The target is a DUF4313 domain-containing protein from Mammaliicoccus sciuri.

Target sequence: MKVNYNNKTLKIDVELYLTGTTGIIAYDEDGEVYGQLTTNTVVPMLEEWITVDTNNYPSVDKALIEAGIIEQEPITYVHSGFCSYPMYSLTDEVCSIALESSE

Starting nanobody, numbered sequentially along the chain: QVQLQESGGGLVQAGGSLRLSCAASGRTDSIYVMGWFRQAPGKEREFVAAISLSGGYSYDADSVKGRFAISRDNAKNTVYLQMNSLKPEDTAVYYCAAFARYKEGGRYTRSHYWGQGTQVTVSS

None of these binders has been made or tested; all structures and binding effects are computed predictions.

I'm curious: does mutating the binder's tyrosine 32 to phenylalanine, phenylalanine 99 to tyrosine and arginine 101 to glutamine leave the target bound more firmly than the starting design does?

Prediction: No, less firmly. Originally, Tyr32 in CDR1 hydrogen-bonds to target Glu48, while in CDR3 Phe99 rests against target Trp49 and Arg101 grazes target Leu99. The variant has no reliable pose, and no single mutation can be blamed. The starting design remains the running best.

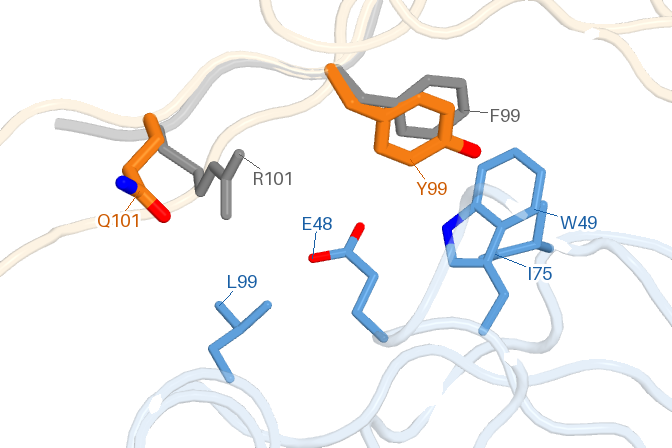
Phenylalanine 99 to tyrosine and arginine 101 to glutamine, overlaid on the earlier pose near target Glu48, Trp49 and Leu99, with old side chains gray, new ones orange and target residues blue. Only one of the repeated predictions is pictured each time, with dashes for its possible hydrogen bonds; the discussion ignores those that don't recur across predictions.

Could you help me check whether changing tyrosine 108 to tryptophan makes a better binder than the running best?

Prediction: No, they're on par. Tyr108 in CDR3 only brushes target Asp92 and Ser96. Tryptophan lies against target Leu99 and hydrogen-bonds to Glu103 and, through its backbone, to Ser96. These added contacts bring no clear gain, and tyrosine stays.

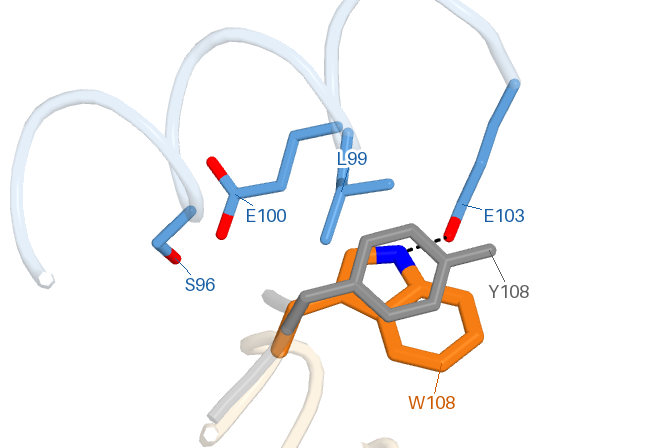
Tyrosine 108 to tryptophan beside target Ser96, Leu99 and Glu103, with the old binder overlaid on the new pose.

With tyrosine 32 to phenylalanine, tyrosine 59 to asparagine and phenylalanine 99 to tryptophan, does the binder retain less affinity?

Prediction: Yes, it retains less. The original side chains meet target Glu48, Val42 and Met45, and Trp49, respectively. Without a trustworthy pose for the variant, the cause is unresolved. All three mutations are dropped.

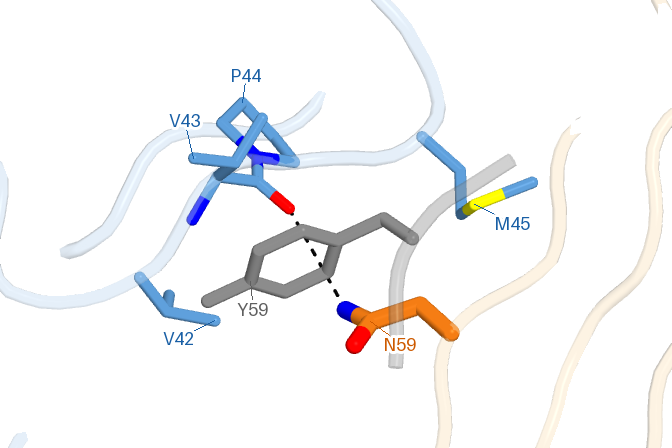
Tyrosine 59 to asparagine near target Val42 through Met45.

Does the tyrosine 59 to leucine variant hold the target more tightly?

Prediction: Seemingly yes. This CDR2 position trades contact with target Val42 and Met45 for Met87, while binder Tyr57 moves from target Met45 to Val43. A compact, nonpolar leucine may fit this greasy patch better than a long ring with a hydroxyl. This design becomes the running best.

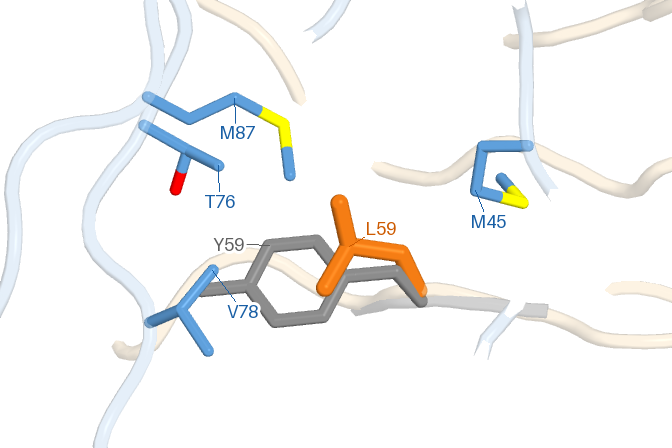
Tyrosine 59 to leucine near target Met45, Val78 and Met87, with the old binder overlaid on the new pose.

I would appreciate your insight: does valine 33 to serine leave the target more firmly bound?

Prediction: No, just as firmly. Val33 in CDR1 touches target Met45 and Leu46, and the smaller serine keeps only Leu46. Binder Tyr57 also leaves target Val43, and binder Arg107 loses a salt bridge to target Glu100. These contacts appear dispensable here, but valine stays.

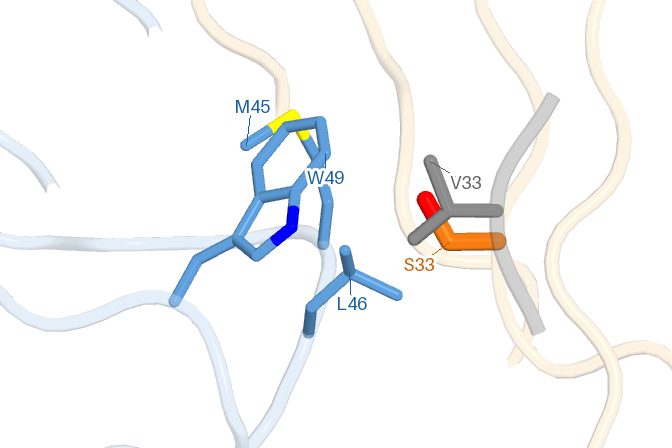
Valine 33 to serine beside target Met45, Leu46 and Trp49.

My supervisor asked me to check: is the phenylalanine 99 to glutamate version a better binder?

Prediction: No, it's a poorer binder. In the running best, Phe99 nestles against target Leu46 and Trp49. Glutamate yields no dependable pose, plausibly because it puts a negative charge against nonpolar side chains and close to target Glu48. Phenylalanine stays.

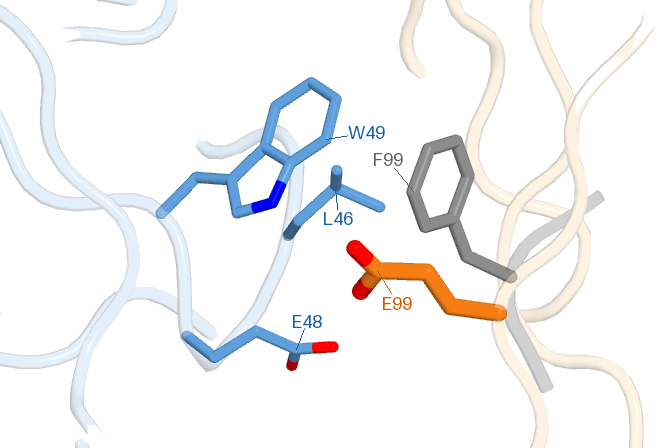
Phenylalanine 99 to glutamate near target Leu46, Glu48 and Trp49.

Does the tyrosine 32 to arginine variant retain less affinity than the running best?

Prediction: No, it holds more. Tyr32 now leans on target Leu46, whereas arginine forms a salt bridge with Glu47. A long, positive side chain probably suits this acidic target loop. The mutation is carried forward.

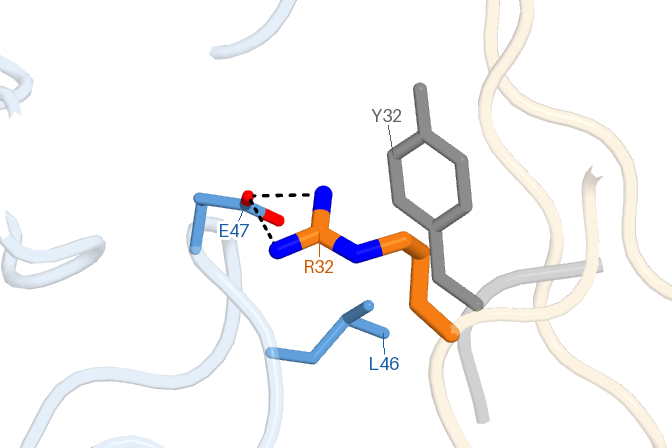
Tyrosine 32 to arginine beside target Leu46 and Glu47.

Does the serine 52 to asparagine variant grip the target more tightly?

Prediction: Seemingly yes. Ser52 in CDR2 hardly reaches target Met45, but asparagine hydrogen-bonds to that residue's backbone. The slightly longer polar side chain appears to span the gap, and it joins the running best.

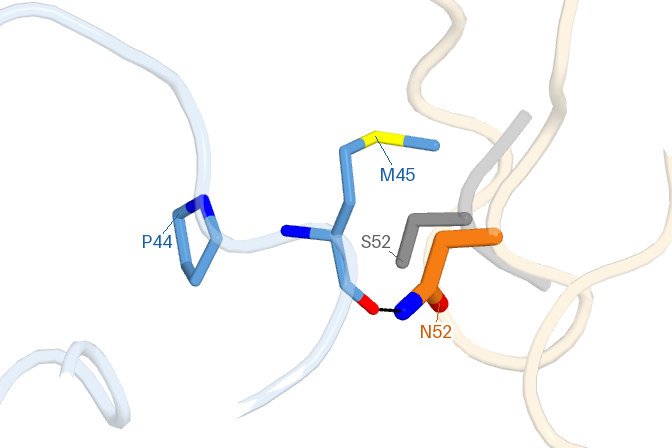
Serine 52 to asparagine beside target Pro44 and Met45.

I wonder whether serine 58 to tryptophan leaves the target more firmly bound?

Prediction: No, just as firmly. Ser58 in CDR2 has no lasting contact with the target, and even tryptophan only skims Met45, suggesting a position at the rim of the interface. The running best is unchanged.

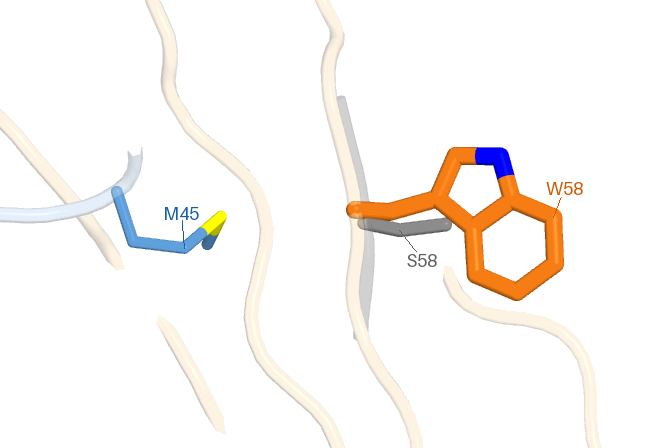
Serine 58 to tryptophan near target Met45.

I would be grateful for your help: do leucine 59 to isoleucine and phenylalanine 99 to glutamate together make a better binder?

Prediction: No, it's a far poorer binder. Leu59 had settled against target Met45, Val78 and Met87, and Phe99 against Leu46 and Trp49. No credible pose emerges. The glutamate was already unfavorable alone in an earlier design, so isoleucine's share is uncertain. Neither is kept.

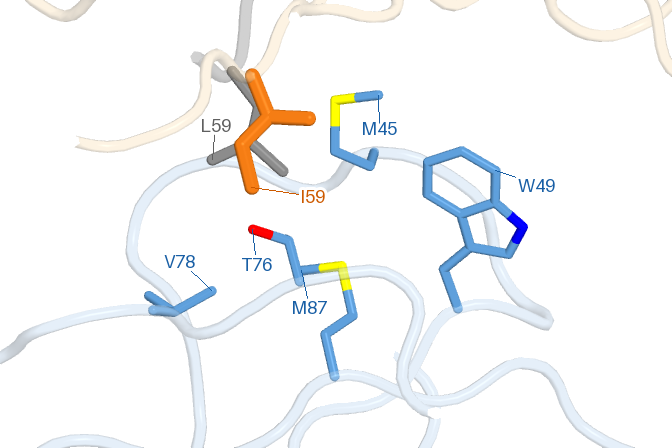
Leucine 59 to isoleucine among target Met45, Val78 and Met87.

Does the valine 33 to methionine variant retain less affinity?

Prediction: No, it retains about the same. Methionine keeps valine's contacts with target Met45 and Leu46 and adds Trp49. Meanwhile binder Arg32 leaves target Leu46, and binder Arg107 loses its salt bridge to target Glu100. Position 33 seems tolerant of both smaller and larger side chains, and valine stays.

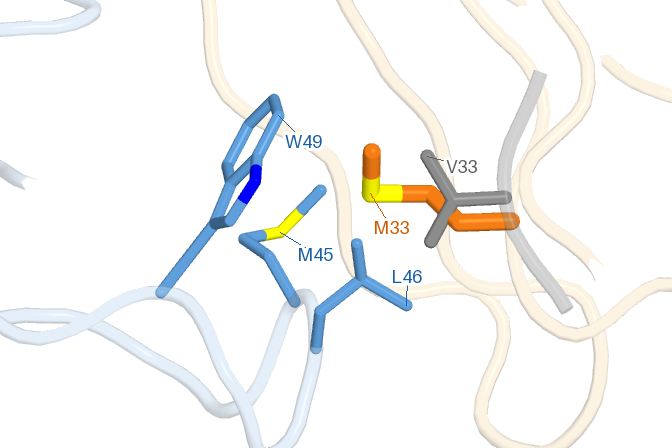
Valine 33 to methionine beside target Met45, Leu46 and Trp49.

Does the asparagine 52 to phenylalanine variant hold on more tightly?

Prediction: Seemingly not; its grip loosens greatly. Phenylalanine's side chain cannot make asparagine's hydrogen bond to the backbone of target Met45. Serine lacked that bond too, so the ring's bulk may add to the damage, though there is no reliable pose to confirm it. Asparagine stays.

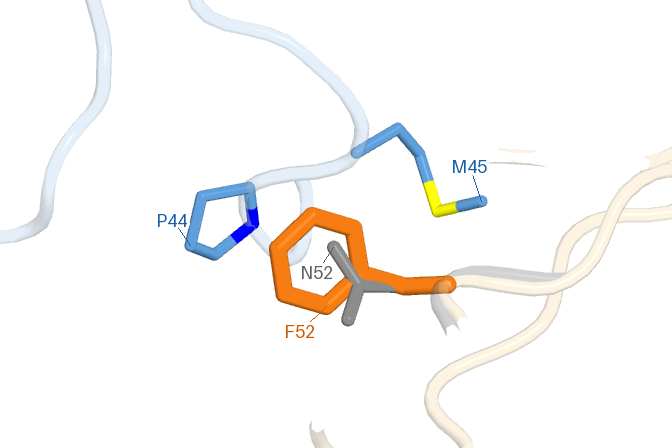
Asparagine 52 to phenylalanine near target Pro44 and Met45, overlaid on the earlier pose.

I'm curious: do tyrosine 57 to asparagine, serine 58 to tryptophan and arginine 110 to leucine leave the target more firmly bound?

Prediction: Yes, much more firmly. In CDR2, Asn57 keeps tyrosine's contact with target Val43 and adds a hydrogen bond to the Pro44 backbone, while Trp58 just grazes Met45. In CDR3, Leu110 gives up arginine's salt bridges to target Glu48 and Asp92 and its hydrogen bonds to Ser89 and Leu90. It still lies against Glu48, Asp92 and Cys95, and its backbone now bonds to Asp92.

Elsewhere, binder Arg101 pairs with target Glu48, binder Asp62 meets target His79, and the binder's Tyr108 backbone bonds to target Ser96. Binder Phe99 and Arg107 lose target Leu46 and Glu100, respectively. Trp58 was neutral alone, which points toward the other mutations without separating them. All three are carried forward.

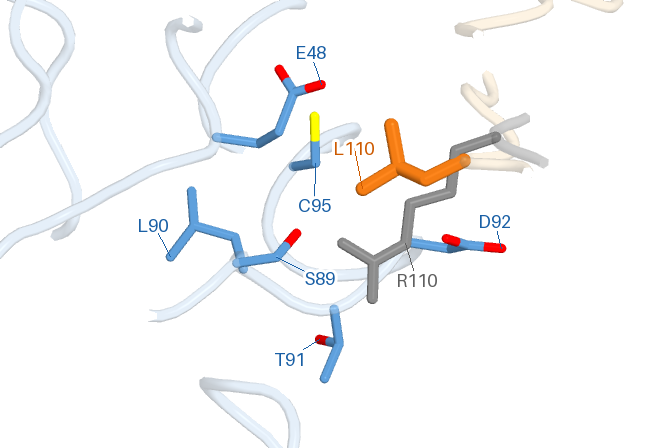
Arginine 110 to leucine near target Glu48, Asp92 and Cys95, with the old binder overlaid on the new pose.

Could you check whether the threonine 109 to isoleucine version is a better binder?

Prediction: No, they're on par. Either side chain at this CDR3 position makes only glancing contact with target Asp92, so its polarity seems to matter little. Threonine stays.

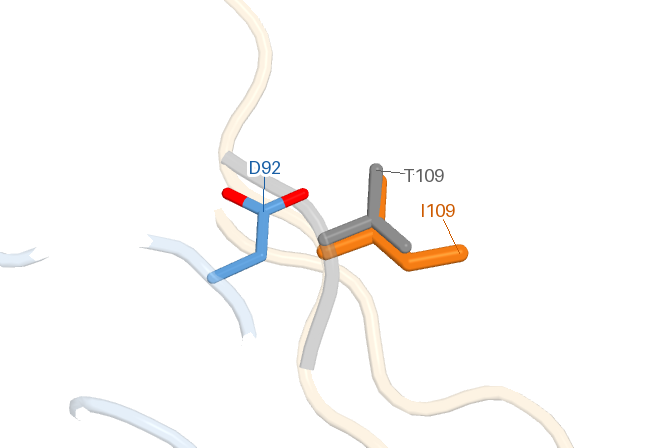
Threonine 109 to isoleucine near target Asp92.

Does the arginine 32 to asparagine variant retain less affinity?

Prediction: Yes, far less. Arg32 by now forms salt bridges with both target Glu47 and Glu48; the short, neutral asparagine keeps only the contact with Leu46. Binder Arg101 also loses target Glu48, and binder Leu110 its backbone bond to target Asp92. New packing by binder Phe47, Phe99 and Tyr108 apparently cannot replace the charge pairing. Arginine stays.

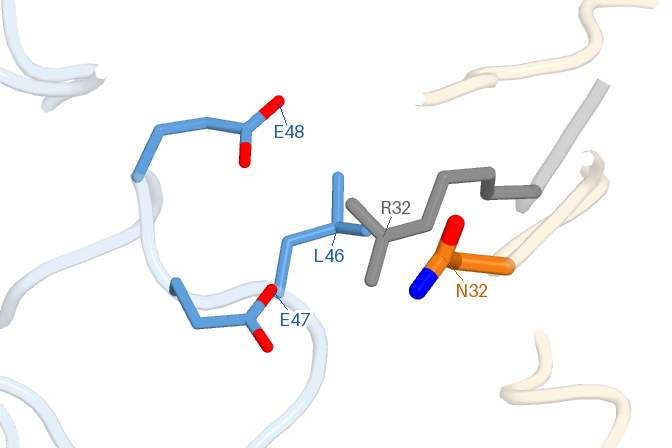
Arginine 32 to asparagine beside target Leu46, Glu47 and Glu48.

Does the arginine 107 to histidine variant hold the target more tightly?

Prediction: Seemingly not; its grip loosens. Arg107 in CDR3 lightly touches target Asp92, Glu93 and Ser96, and histidine brushes Ser96 and Glu100. Such faint contacts explain little, although losing a positive charge beside this acidic helix may matter. Arginine is retained.

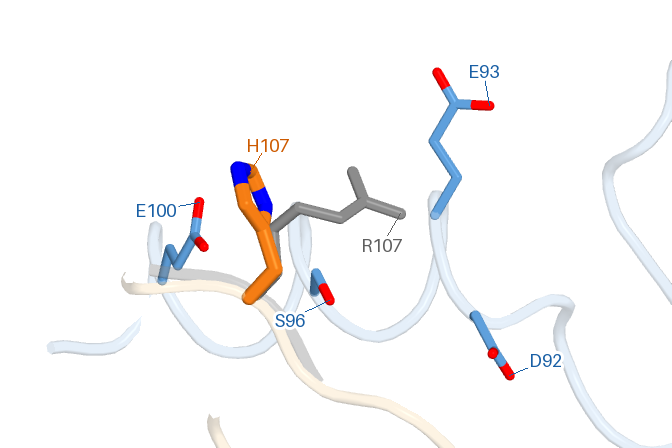
Arginine 107 to histidine near target Asp92, Glu93, Ser96 and Glu100.

I would value your insight: do glycine 55 to serine and histidine 112 to arginine leave the target more firmly bound?

Prediction: Yes, more firmly. Position 55 in CDR2 makes no steady contact either way. In CDR3, Arg112 just reaches target Ile75 and Ser89, where histidine had no stable contact, and binder Leu59 gains target Val42. These small changes do not clearly explain the gain or assign it to either mutation. Both enter the running best.

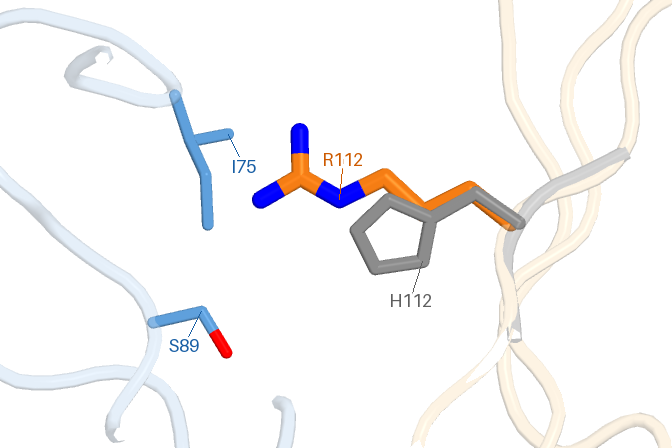
Histidine 112 to arginine near target Ile75 and Ser89.

My supervisor would like to know: do asparagine 52 to isoleucine, glycine 106 to tyrosine and tyrosine 108 to phenylalanine make a better binder?

Prediction: No, it's a far poorer binder. Ile52 touches target Met45 without asparagine's backbone bond, Tyr106 in CDR3 only skims Glu100, and Phe108 meets Glu103 without tyrosine's hydrogen bond. The pose shifts: binder Asn57 loses its bond to target Pro44, while binder Arg112 gains a salt bridge to target Asp92. The lost hydrogen bonds are plausible causes, but no mutation is isolated. None is kept.

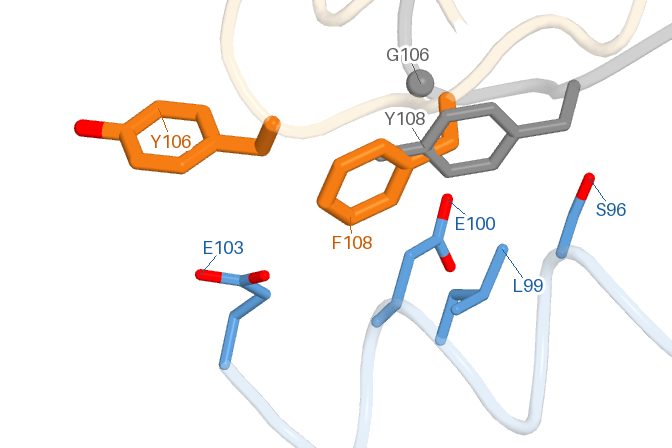
Tyrosine 108 to phenylalanine and glycine 106 to tyrosine near target Ser96, Leu99, Glu100 and Glu103.

Does the tyrosine 108 to leucine variant retain less affinity?

Prediction: Yes, it retains less. Leucine keeps tyrosine's contacts with target Ser96 and Leu99 and adds Cys95, but loses the hydrogen bond to Glu103. Binder Arg101 and Leu110 also lose target Leu99 and Cys95, respectively. Tryptophan reached Glu103 and was tolerated earlier, suggesting a preference for a ring that can donate a hydrogen bond. Tyrosine stays.

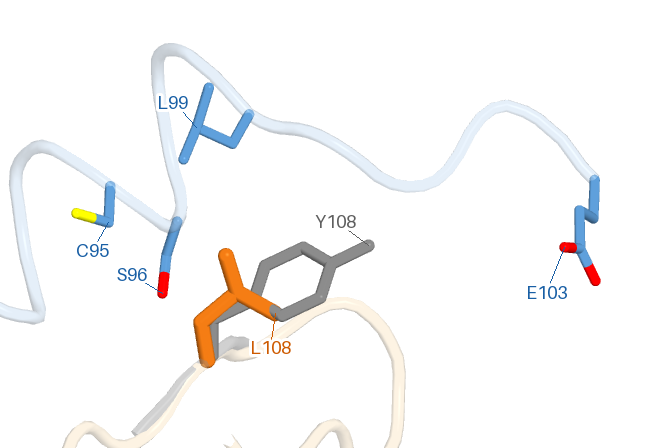
Tyrosine 108 to leucine beside target Cys95, Ser96, Leu99 and Glu103.

The best design overall is the one that introduced Ser55 and Arg112, and it also carries Arg32, Asn52, Asn57, Trp58, Leu59 and Leu110. It has a confidently modelled interface and is predicted to bind far better than the start.

Final sequence: QVQLQESGGGLVQAGGSLRLSCAASGRTDSIRVMGWFRQAPGKEREFVAAINLSSGNWLDADSVKGRFAISRDNAKNTVYLQMNSLKPEDTAVYYCAAFARYKEGGRYTLSRYWGQGTQVTVSS

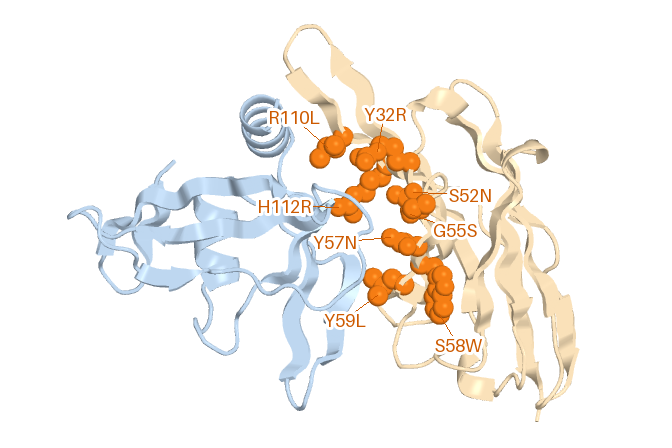
The final complex, with the target pale blue, the binder pale orange and side chains that differ from the start as orange spheres.

For this target, the predictions favor positive charge facing its Glu47 and Glu48, supplied by binder Arg32 and supported by Arg101. The backbone of the same target loop suits small hydrogen-bonding side chains: Asn52 at Met45 and, on less direct evidence, Asn57 at Pro44. The nonpolar surfaces suit binder Leu59 against target Val42, Met45 and Met87, and binder Phe99 against target Trp49, with framework Phe47 resting on target Ile75 and Thr76. Along the target's helix, the predictions favor binder Tyr108 lying on Leu99 and bonding to Glu103, Arg107 nearby, and Leu110, as part of its combination, against Cys95.

Binder positions 33, 58 and 109 tolerate the substitutions tried, and extra contacts alone do not assure a predicted gain. The changes to avoid are a short neutral side chain at 32, a bulky nonpolar one at 52, a negative charge at 99, histidine at 107 and a side chain at 108 that cannot hydrogen-bond.